The binder covers an exposed strand edge on its target, an Asp23/Gls24 family envelope stress response protein from Streptomyces, along with the neighboring helix and loops. Nothing here was measured: all structures and effects come from a prediction model.

Target: MNTRPGSPDDGASPPAPAVGLPPPAERGATVIPDRVVARIAARAARTAQSRRAALPPDRDGPTAPHASAAVRTGSVRLHLTMDLPYPTDIPQVCERIQRDVAERVAQLTGLRVGEVLLTVRRLVTAADASRGRVR

Starting minibinder, the first working design: MLRRVVEMSQEIPKRDFEDVLLQLLRLAERAARRSGGRAPMSISVRAAGRSRRVRARPGERISPRDLSELLEVAADGDYPGLPFRLTARSR

In silico complex, binder last:
Amino acid sequence: MNTRPGSPDDGASPPAPAVGLPPPAERGATVIPDRVVARIAARAARTAQSRRAALPPDRDGPTAPHASAAVRTGSVRLHLTMDLPYPTDIPQVCERIQRDVAERVAQLTGLRVGEVLLTVRRLVTAADASRGRVR
Amino acid sequence: MLRRVVEMSQEIPKRDFEDVLLQLLRLAERAARRSGGRAPMSISVRAAGRSRRVRARPGERISPRDLSELLEVAADGDYPGLPFRLTARSR
């Protein structure tokens, strides 16, 4: 079992190894690394986007959501960045995405999600998607 | 207790600005209602070298006058985009 509790200043100097959630024996004094939670949040955000706000195909590069996490004692704050299609019901879609991600992160990490900040980077119209494809 | 904050900063065509602004206003109002009207709201608009921010105190709505001022920023000429910052919090 891993015997190292997380330090109070858990900056992301070295990247964590590609390992799943820490074993239960580390729960007492340890912290799940920010990068691990961020990867979980990013996957949840991709799933939520495709369910709630699917973008048209776009060959101009990655439009995948990005996520970062700030883990505290027993809780986490999440920051998501993504594009949304337009027109759409922006209030409803944002609410659904934020809820989906918070639920999934809590489910997989056991952390209480205290905040989901969602930054909408770009509104993507059908004209924008067609322009990228046609060229 | 889950806090939800939405921010948007993007160039928005003039024809879409009013719709996007009104949708962000609805987003803020829905978030405030979830918090029992306790979350403050703010919306800011920048275009054509002008900027405007309006705020609503907890339990208040953005007034028609404040909304008109936001829309007036958008009515001036062509502009490349409008950065929006919308904050709503629940406890």
């Amino acid at each position: 079992m891993n015997t190292r509790p997380g330090s109070p200043d858990d900056g992301a100097s070295p990247p964590a190894p590609a390992v799943g959630l820490p074993p239960p024996a580390e729960r007492g004094a340890t912290v799940i690394p920010d990068r691990v939670v961020a990867r979980i949040a990013a996957r949840a955000a991709r799933t939520a986007q495709s369910r709630r706000a699917a973008l048209p195909p776009d060959r101009d590069g990655p439009t995948a959501p990005h996520a970062s996490a700030a883990v505290r004692t027993g809780s986490v704050r999440l920051h998501l960045t993504m594009d949304l299609p337009y027109p759409t019901d922006i209030p409803q879609v944002c609410e659904r995405i934020q809820r989906d991600v918070a639920e999934r992160v809590a489910q997989l990490t056991g952390l209480r999600v205290g905040e989901v900040l969602l930054t909408v980077r770009r509104l993507v119209t059908a004209a924008d998607a067609s322009r990228g494809r046609v060229r | 207790m889950l806090r939800r904050v939405v921010e948007m900063s993007q160039e928005i065509p003039k024809r879409d600005f009013e719709d996007v602004l009104l949708q962000l206003l609805r987003l803020a109002e829905r978030a405030a209602r979830r918090s029992g009207g306790r979350a403050p709201m703010s919306i800011s608009v920048r275009a054509a070298g002008r900027s405007r921010r309006v705020r609503a105190r907890p339990g208040e709505r953005i007034s028609p006058r404040d909304l008109s001022e936001l829309l007036e920023v958008a009515a001036d000429g062509d502009y490349p985009g409008l950065p929006f910052r919308l904050t709503a919090r629940s406890r």

The binder's first strand pairs with target residues Gly114 to Val120, while its first helix lies against the target's Tyr86 loop and the helix beginning at Ile90. Mutations always refer to the binder.

The first variant combines Arg3→Tyr, Asp19→Pro, Leu24→Ile and Arg89→Lys. Arg3 pairs with the target strand and Asp19 hydrogen-bonds to target Tyr86; the other two contribute little contact. Predicted binding is far weaker, with no reliable placement. Proline may disrupt the helix.

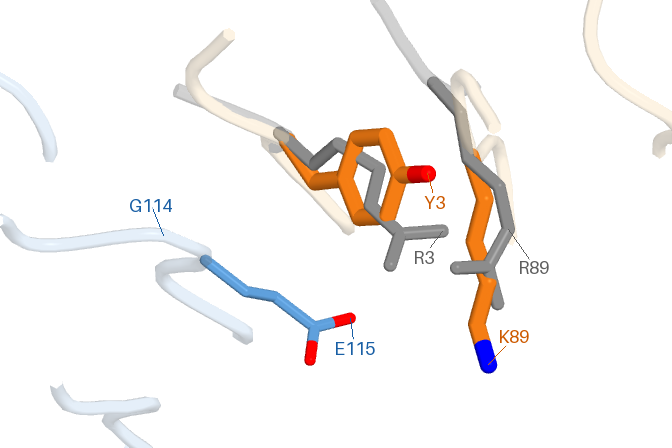
Arg3→Tyr and Arg89→Lys with target Gly114 and Glu115, showing old side chains in gray, new in orange and the target in blue. In every panel, a dashed line is a polar contact in that particular model; the text goes by what most predictions agree on, which may be fewer bonds.

Val5→Trp and Val6→Phe enlarge strand residues resting on target Leu117 and Cys94. Gln23→Lys replaces a hydrogen bonder to the backbone of target Thr88 and Ile90, and Arg34→Gly a residue without steady contact. The variant is far inferior by the score and finds no clear pose, perhaps because the rings crowd the paired strands.

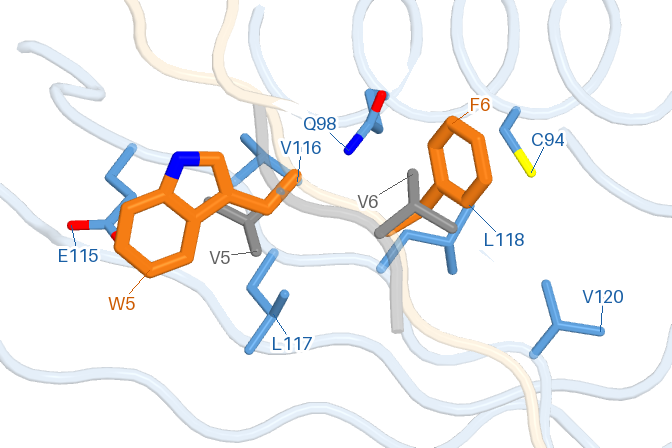
Val5→Trp and Val6→Phe with target Cys94, Gln98 and Leu117.

Next come Gln10→His, Val20→Ala, Arg30→Met and, off the interface, Arg89→Ile. Gln10 and Val20 touch target Leu123, and Arg30 forms a salt bridge with target Glu95. A much weaker binder is expected. Its position is uncertain, but methionine cannot keep that charge pair.

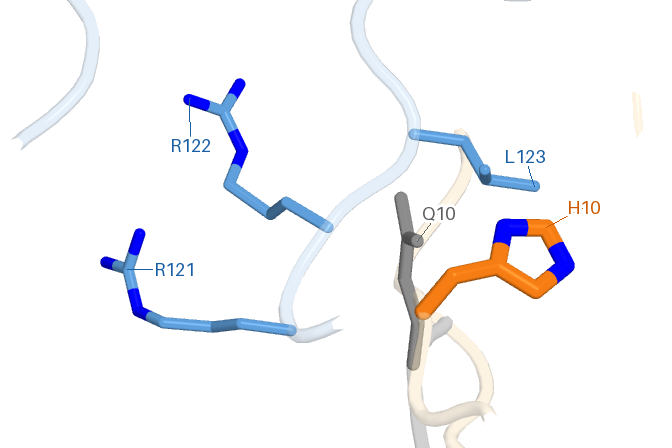
Gln10→His beside target Arg121, Arg122 and Leu123.

Met8→Leu and Gln10→Glu alter two neighbors of target Leu123, Asp16→Ile a neighbor of target Tyr86, and Glu72→Ala a noncontacting site. The set is predicted to be harmless but no better, and is not kept. Leu8 and Ile16 preserve the packing, while Glu10 moves to a backbone bond with target Arg121, suggesting some tolerance at this end.

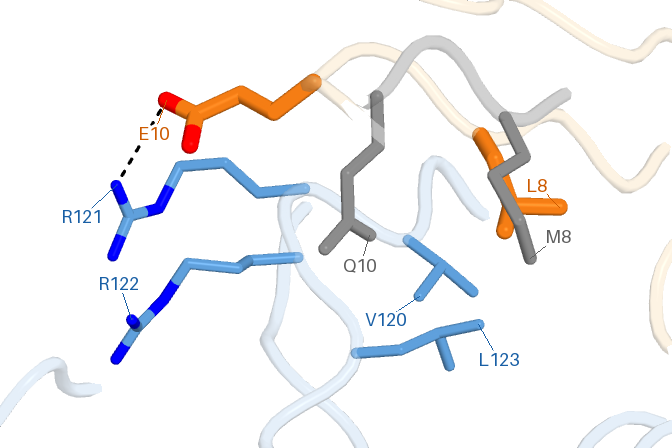
Gln10→Glu and Met8→Leu with target Val120 through Leu123.

Arg4→Gln changes a contact with target Gln98, alongside Gln10→Trp and Val20→Met by target Leu123 and Arg30→Lys by target Glu95. This combination is predicted to be very harmful. No dependable pose emerges; the added bulk near target Leu123 is one possible cause.

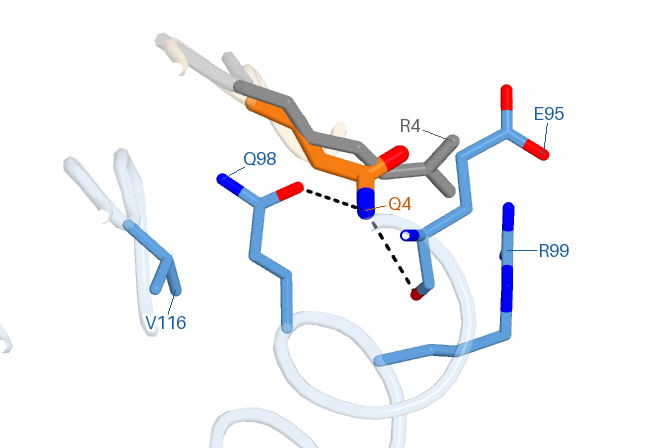
Arg4→Gln with target Glu95, Gln98, Arg99 and Val116.

Arg3→Val, Val6→Ile and Gln23→Glu change residues against target Glu115, Cys94 and Ile90, respectively. The result is far inferior by the score, with the binding mode unresolved. Glutamate lacks glutamine's hydrogen-bond donor, and valine removes a positive charge beside an acid; either could matter.

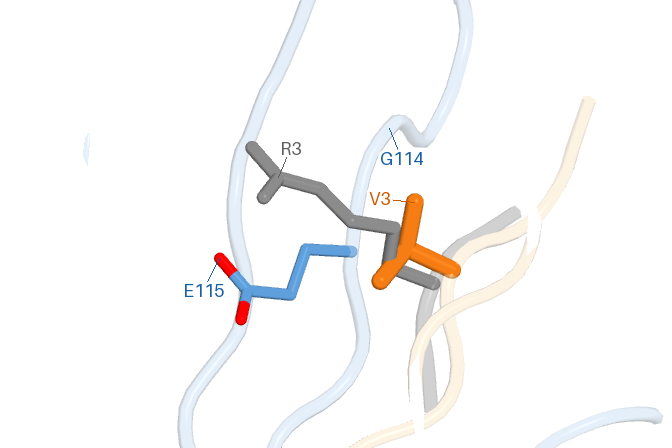
Arg3→Val beside target Gly114 and Glu115.

Leu2→Gln puts a polar group where leucine meets target Ala102 and Val113. With it come Val5→Ile in the paired strand and Asp19→Phe at the bond to target Tyr86. The variant is predicted to bind more weakly and cannot be placed reliably. Lost hydrophobic cover or the missing bond might be responsible.

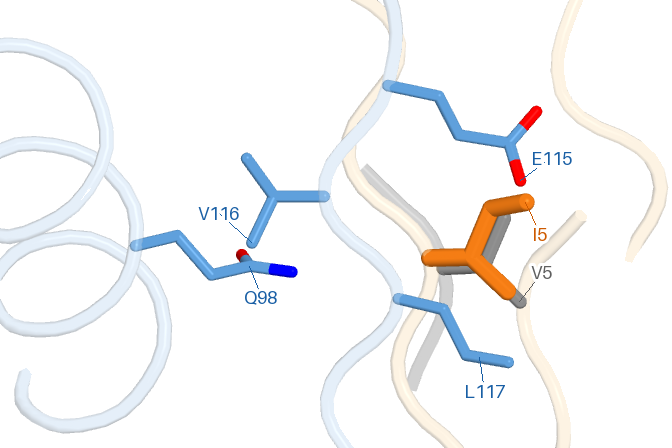
Val5→Ile with target Gln98, Glu115, Val116 and Leu117.

Leu2→Ile revisits that hydrophobic spot, joined by Arg4→Tyr at target Gln98 and the noncontacting Tyr79→Arg and Pro80→Ala. This variant is predicted to bind more tightly and becomes the working design. Ile2 keeps target Val113 and Glu115, Tyr4 adds target Val116, and binder Arg34 gains a hydrogen bond to target Gln98. Isoleucine and tyrosine both suit strands, and the ring may improve packing, though no mutation is isolated.

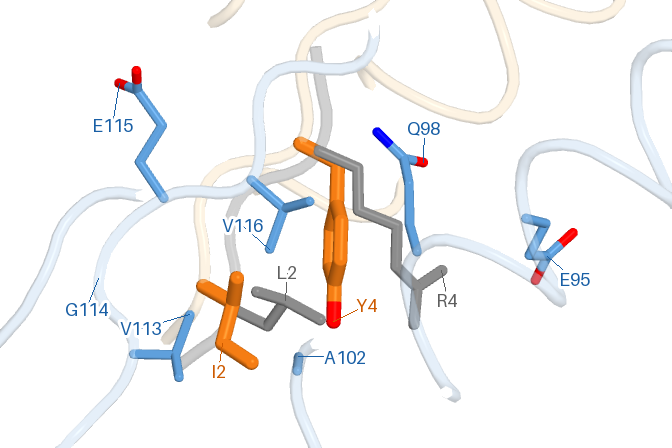
Leu2→Ile and Arg4→Tyr with target Gln98, Val113, Glu115 and Val116.

Ile2→Tyr enlarges the contact with target Val113, while Asp16→Trp and Val20→Thr change two residues against target Tyr86. Expected binding falls sharply, and the pose is undetermined. The rings may be too large, or threonine too polar.

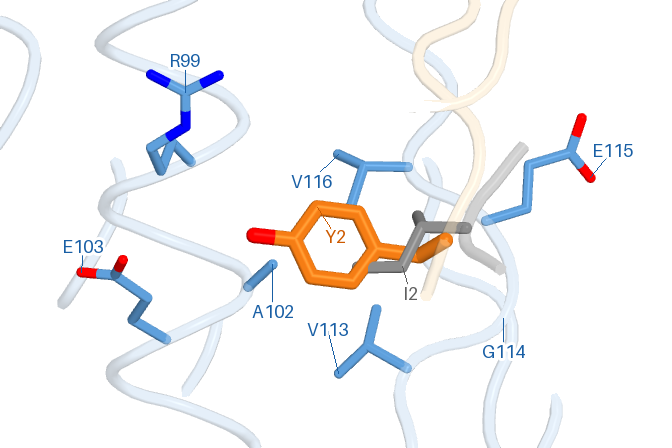
Ile2→Tyr with target Ala102, Val113 and Glu115.

Tyr4→Asp and Met8→Glu put acids against target Val116 and Val120. In the helix, Gln23→Met and Arg26→Gln replace neighbors of target Pro91. The variant is predicted to bind far more weakly, without a trustworthy pose. Burying charges against hydrophobic residues is a plausible cost.

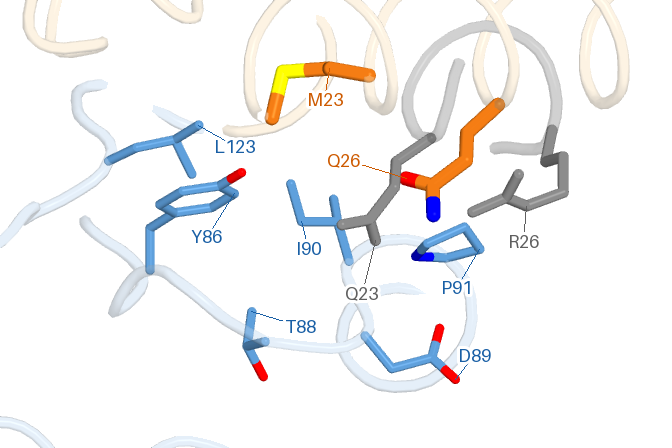
Gln23→Met and Arg26→Gln, laid onto the earlier pose, with target Thr88, Ile90 and Pro91.

Asp19→Glu lengthens the partner of target Tyr86, Arg26→Ala and Leu27→Val shorten residues on target Pro91, and Arg91→Trp replaces one that grazes target Glu115. These mutations are predicted to be harmful. Glu19 loses the hydrogen bond, Val27 trades target Cys94 for Ile90, and binder Gln23 loses its bond to target Thr88. The helix probably sits less snugly.

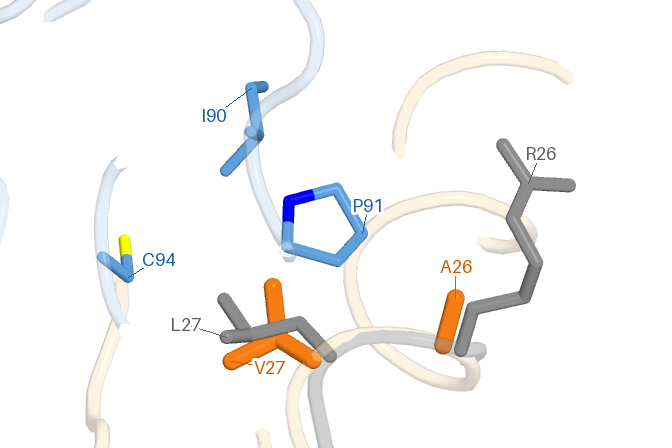
Leu27→Val and Arg26→Ala with target Ile90, Pro91 and Cys94.

Glu7→Arg changes a strand residue on target Leu117 and Thr119. It comes with Gln23→Leu and Leu27→Val by target Pro91, and Arg34→Lys by target Glu95 and Gln98. A weaker binder is expected. The pose shifts: Leu23 makes no hydrogen bonds, Lys34 loses contact, and target Val116 gains a backbone bond to binder Met1, suggesting slipped strand pairing.

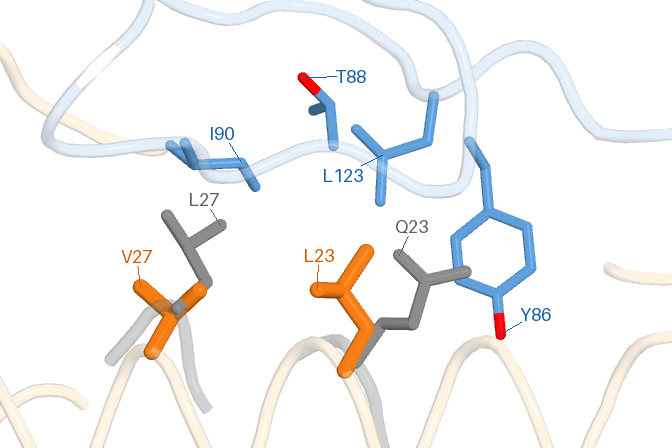
Gln23→Leu and Leu27→Val, with the old binder laid onto the new pose, near target Tyr86, Thr88 and Ile90.

Tyr4→Lys and Val5→Ile alter strand residues at target Val116, while Asp19→Glu and Arg26→Met alter contacts with target Tyr86 and Pro91. By the score, this is far inferior. The model settles on no pose, leaving the cause open, though lysine gives up the ring's packing.

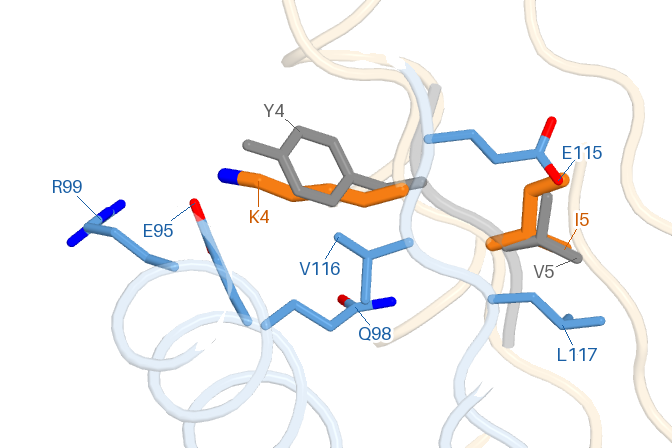
Val5→Ile and Tyr4→Lys with target Gln98, Val116 and Leu117.

Ala56→Leu in the third strand, Leu67→Val in the second helix and Pro83→Asp in the fourth strand replace residues with no steady target contact. The trio is predicted to be very helpful and joins the working design. The new residues also stay off the target; binder Leu27 gains target Glu95, and binder Arg34 loses its bond to target Gln98. These small changes hardly explain the gain, which may reflect a better supported binder fold.

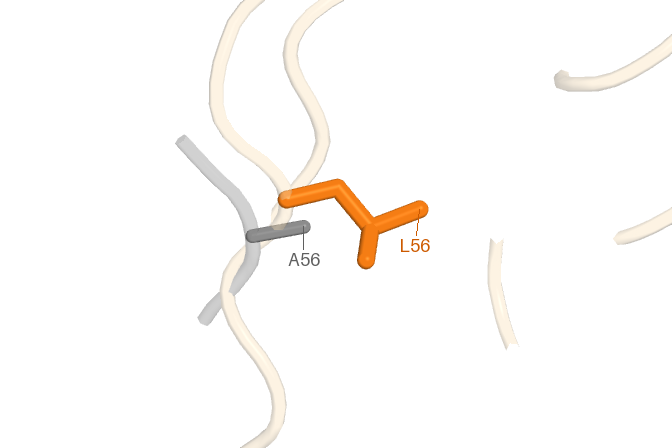
Ala56→Leu, with no target residue close enough to draw.

Val6→Trp sits over target Cys94, and Glu7→Met removes a hydrogen bond to target Thr119. Gln23→Asp shortens the link to the target backbone, and Arg26→Met changes a marginal contact. Predicted binding is much weaker. Trp6 reaches target Gln98 and Leu118, but Asp23 abandons the backbone and bonds to target Tyr86, which binder Asp19 loses. The extra packing apparently cannot compensate.

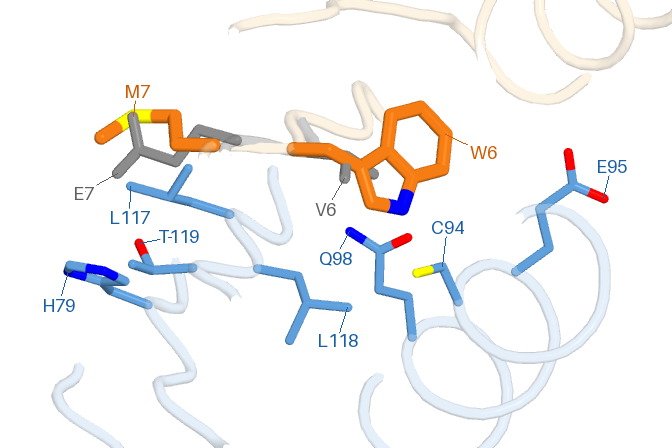
Glu7→Met and Val6→Trp with target Cys94, Gln98, Leu117 and Thr119.

Ile2→Trp replaces the contact with target Val113 and Glu115. Ser9→Ile and Ile12→Val change glancing contacts, and Arg34→Ile removes a like charge near target Arg99. The variant is expected to be a far weaker binder. Trp2 reaches the target helix at Gln98, Arg99 and Ala102, while binder Tyr4 loses target Val116, so the large ring may displace its neighbor.

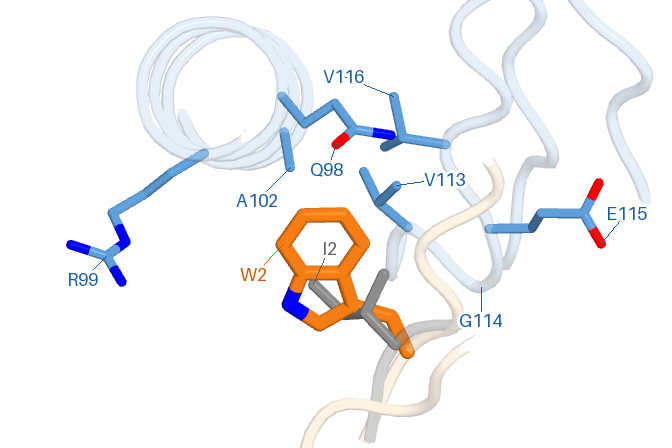
Ile2→Trp with target Gln98, Arg99, Ala102 and Val116.

Tyr4→Gln removes the ring on target Gln98 and Val116, Gln23→Val the amide at target Thr88 and Ile90, and Arg26→Tyr a faint contact with target Pro91. Together they are predicted to be strongly harmful. Gln4 keeps only target Gln98, Val23 merely touches target Tyr86, and binder Asp16 and Asp19 lose that tyrosine. Both strand and helix seem to loosen.

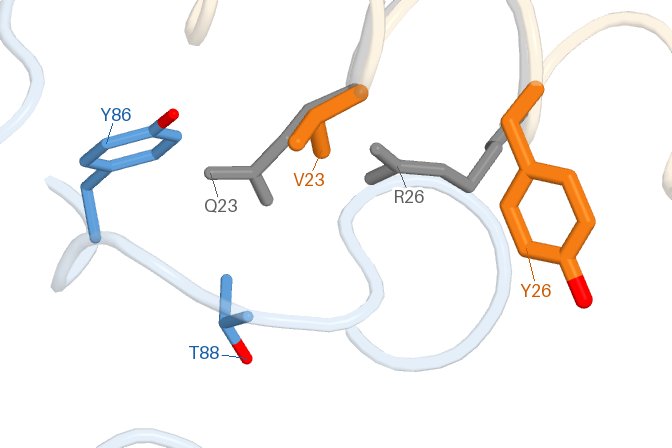
Gln23→Val and Arg26→Tyr, with the old binder laid onto the new pose, near target Tyr86 and Thr88.

The best design carries Leu2→Ile, Arg4→Tyr, Ala56→Leu, Leu67→Val, Tyr79→Arg, Pro80→Ala and Pro83→Asp. It is far superior to the start by the score, with a confidently predicted interface.

Final sequence: MIRYVVEMSQEIPKRDFEDVLLQLLRLAERAARRSGGRAPMSISVRAAGRSRRVRLRPGERISPRDVSELLEVAADGDRAGLDFRLTARSR

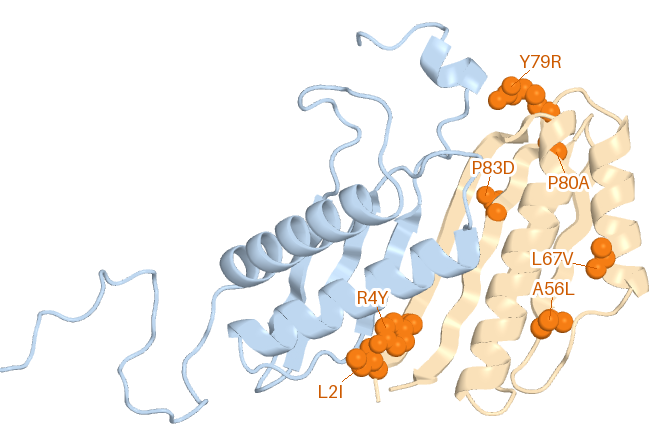
The final complex, with the target pale blue, the binder pale orange and changed side chains as orange spheres.

Although mutations were only tested in groups, the predictions favor a binder strand that pairs with target Gly114 to Val120 through positions 3, 5 and 7. Along it, they favor a compact hydrophobic residue at 2, tyrosine at 4, valines at 5 and 6, and methionine or leucine at 8, with Arg3 facing target Glu115 and Glu7 facing target Thr119.

On the binder helix, they favor Asp19 and Val20 at target Tyr86, Leu27 on target Pro91, and Arg30 opposite target Glu95. Gln23 appears especially worth keeping for its bonds to the target backbone, since every variant replacing it scores worse. The predictions argue against large rings at 2, 5 and 6 and acids against hydrophobic patches, and they suggest that positions away from the interface also deserve attention.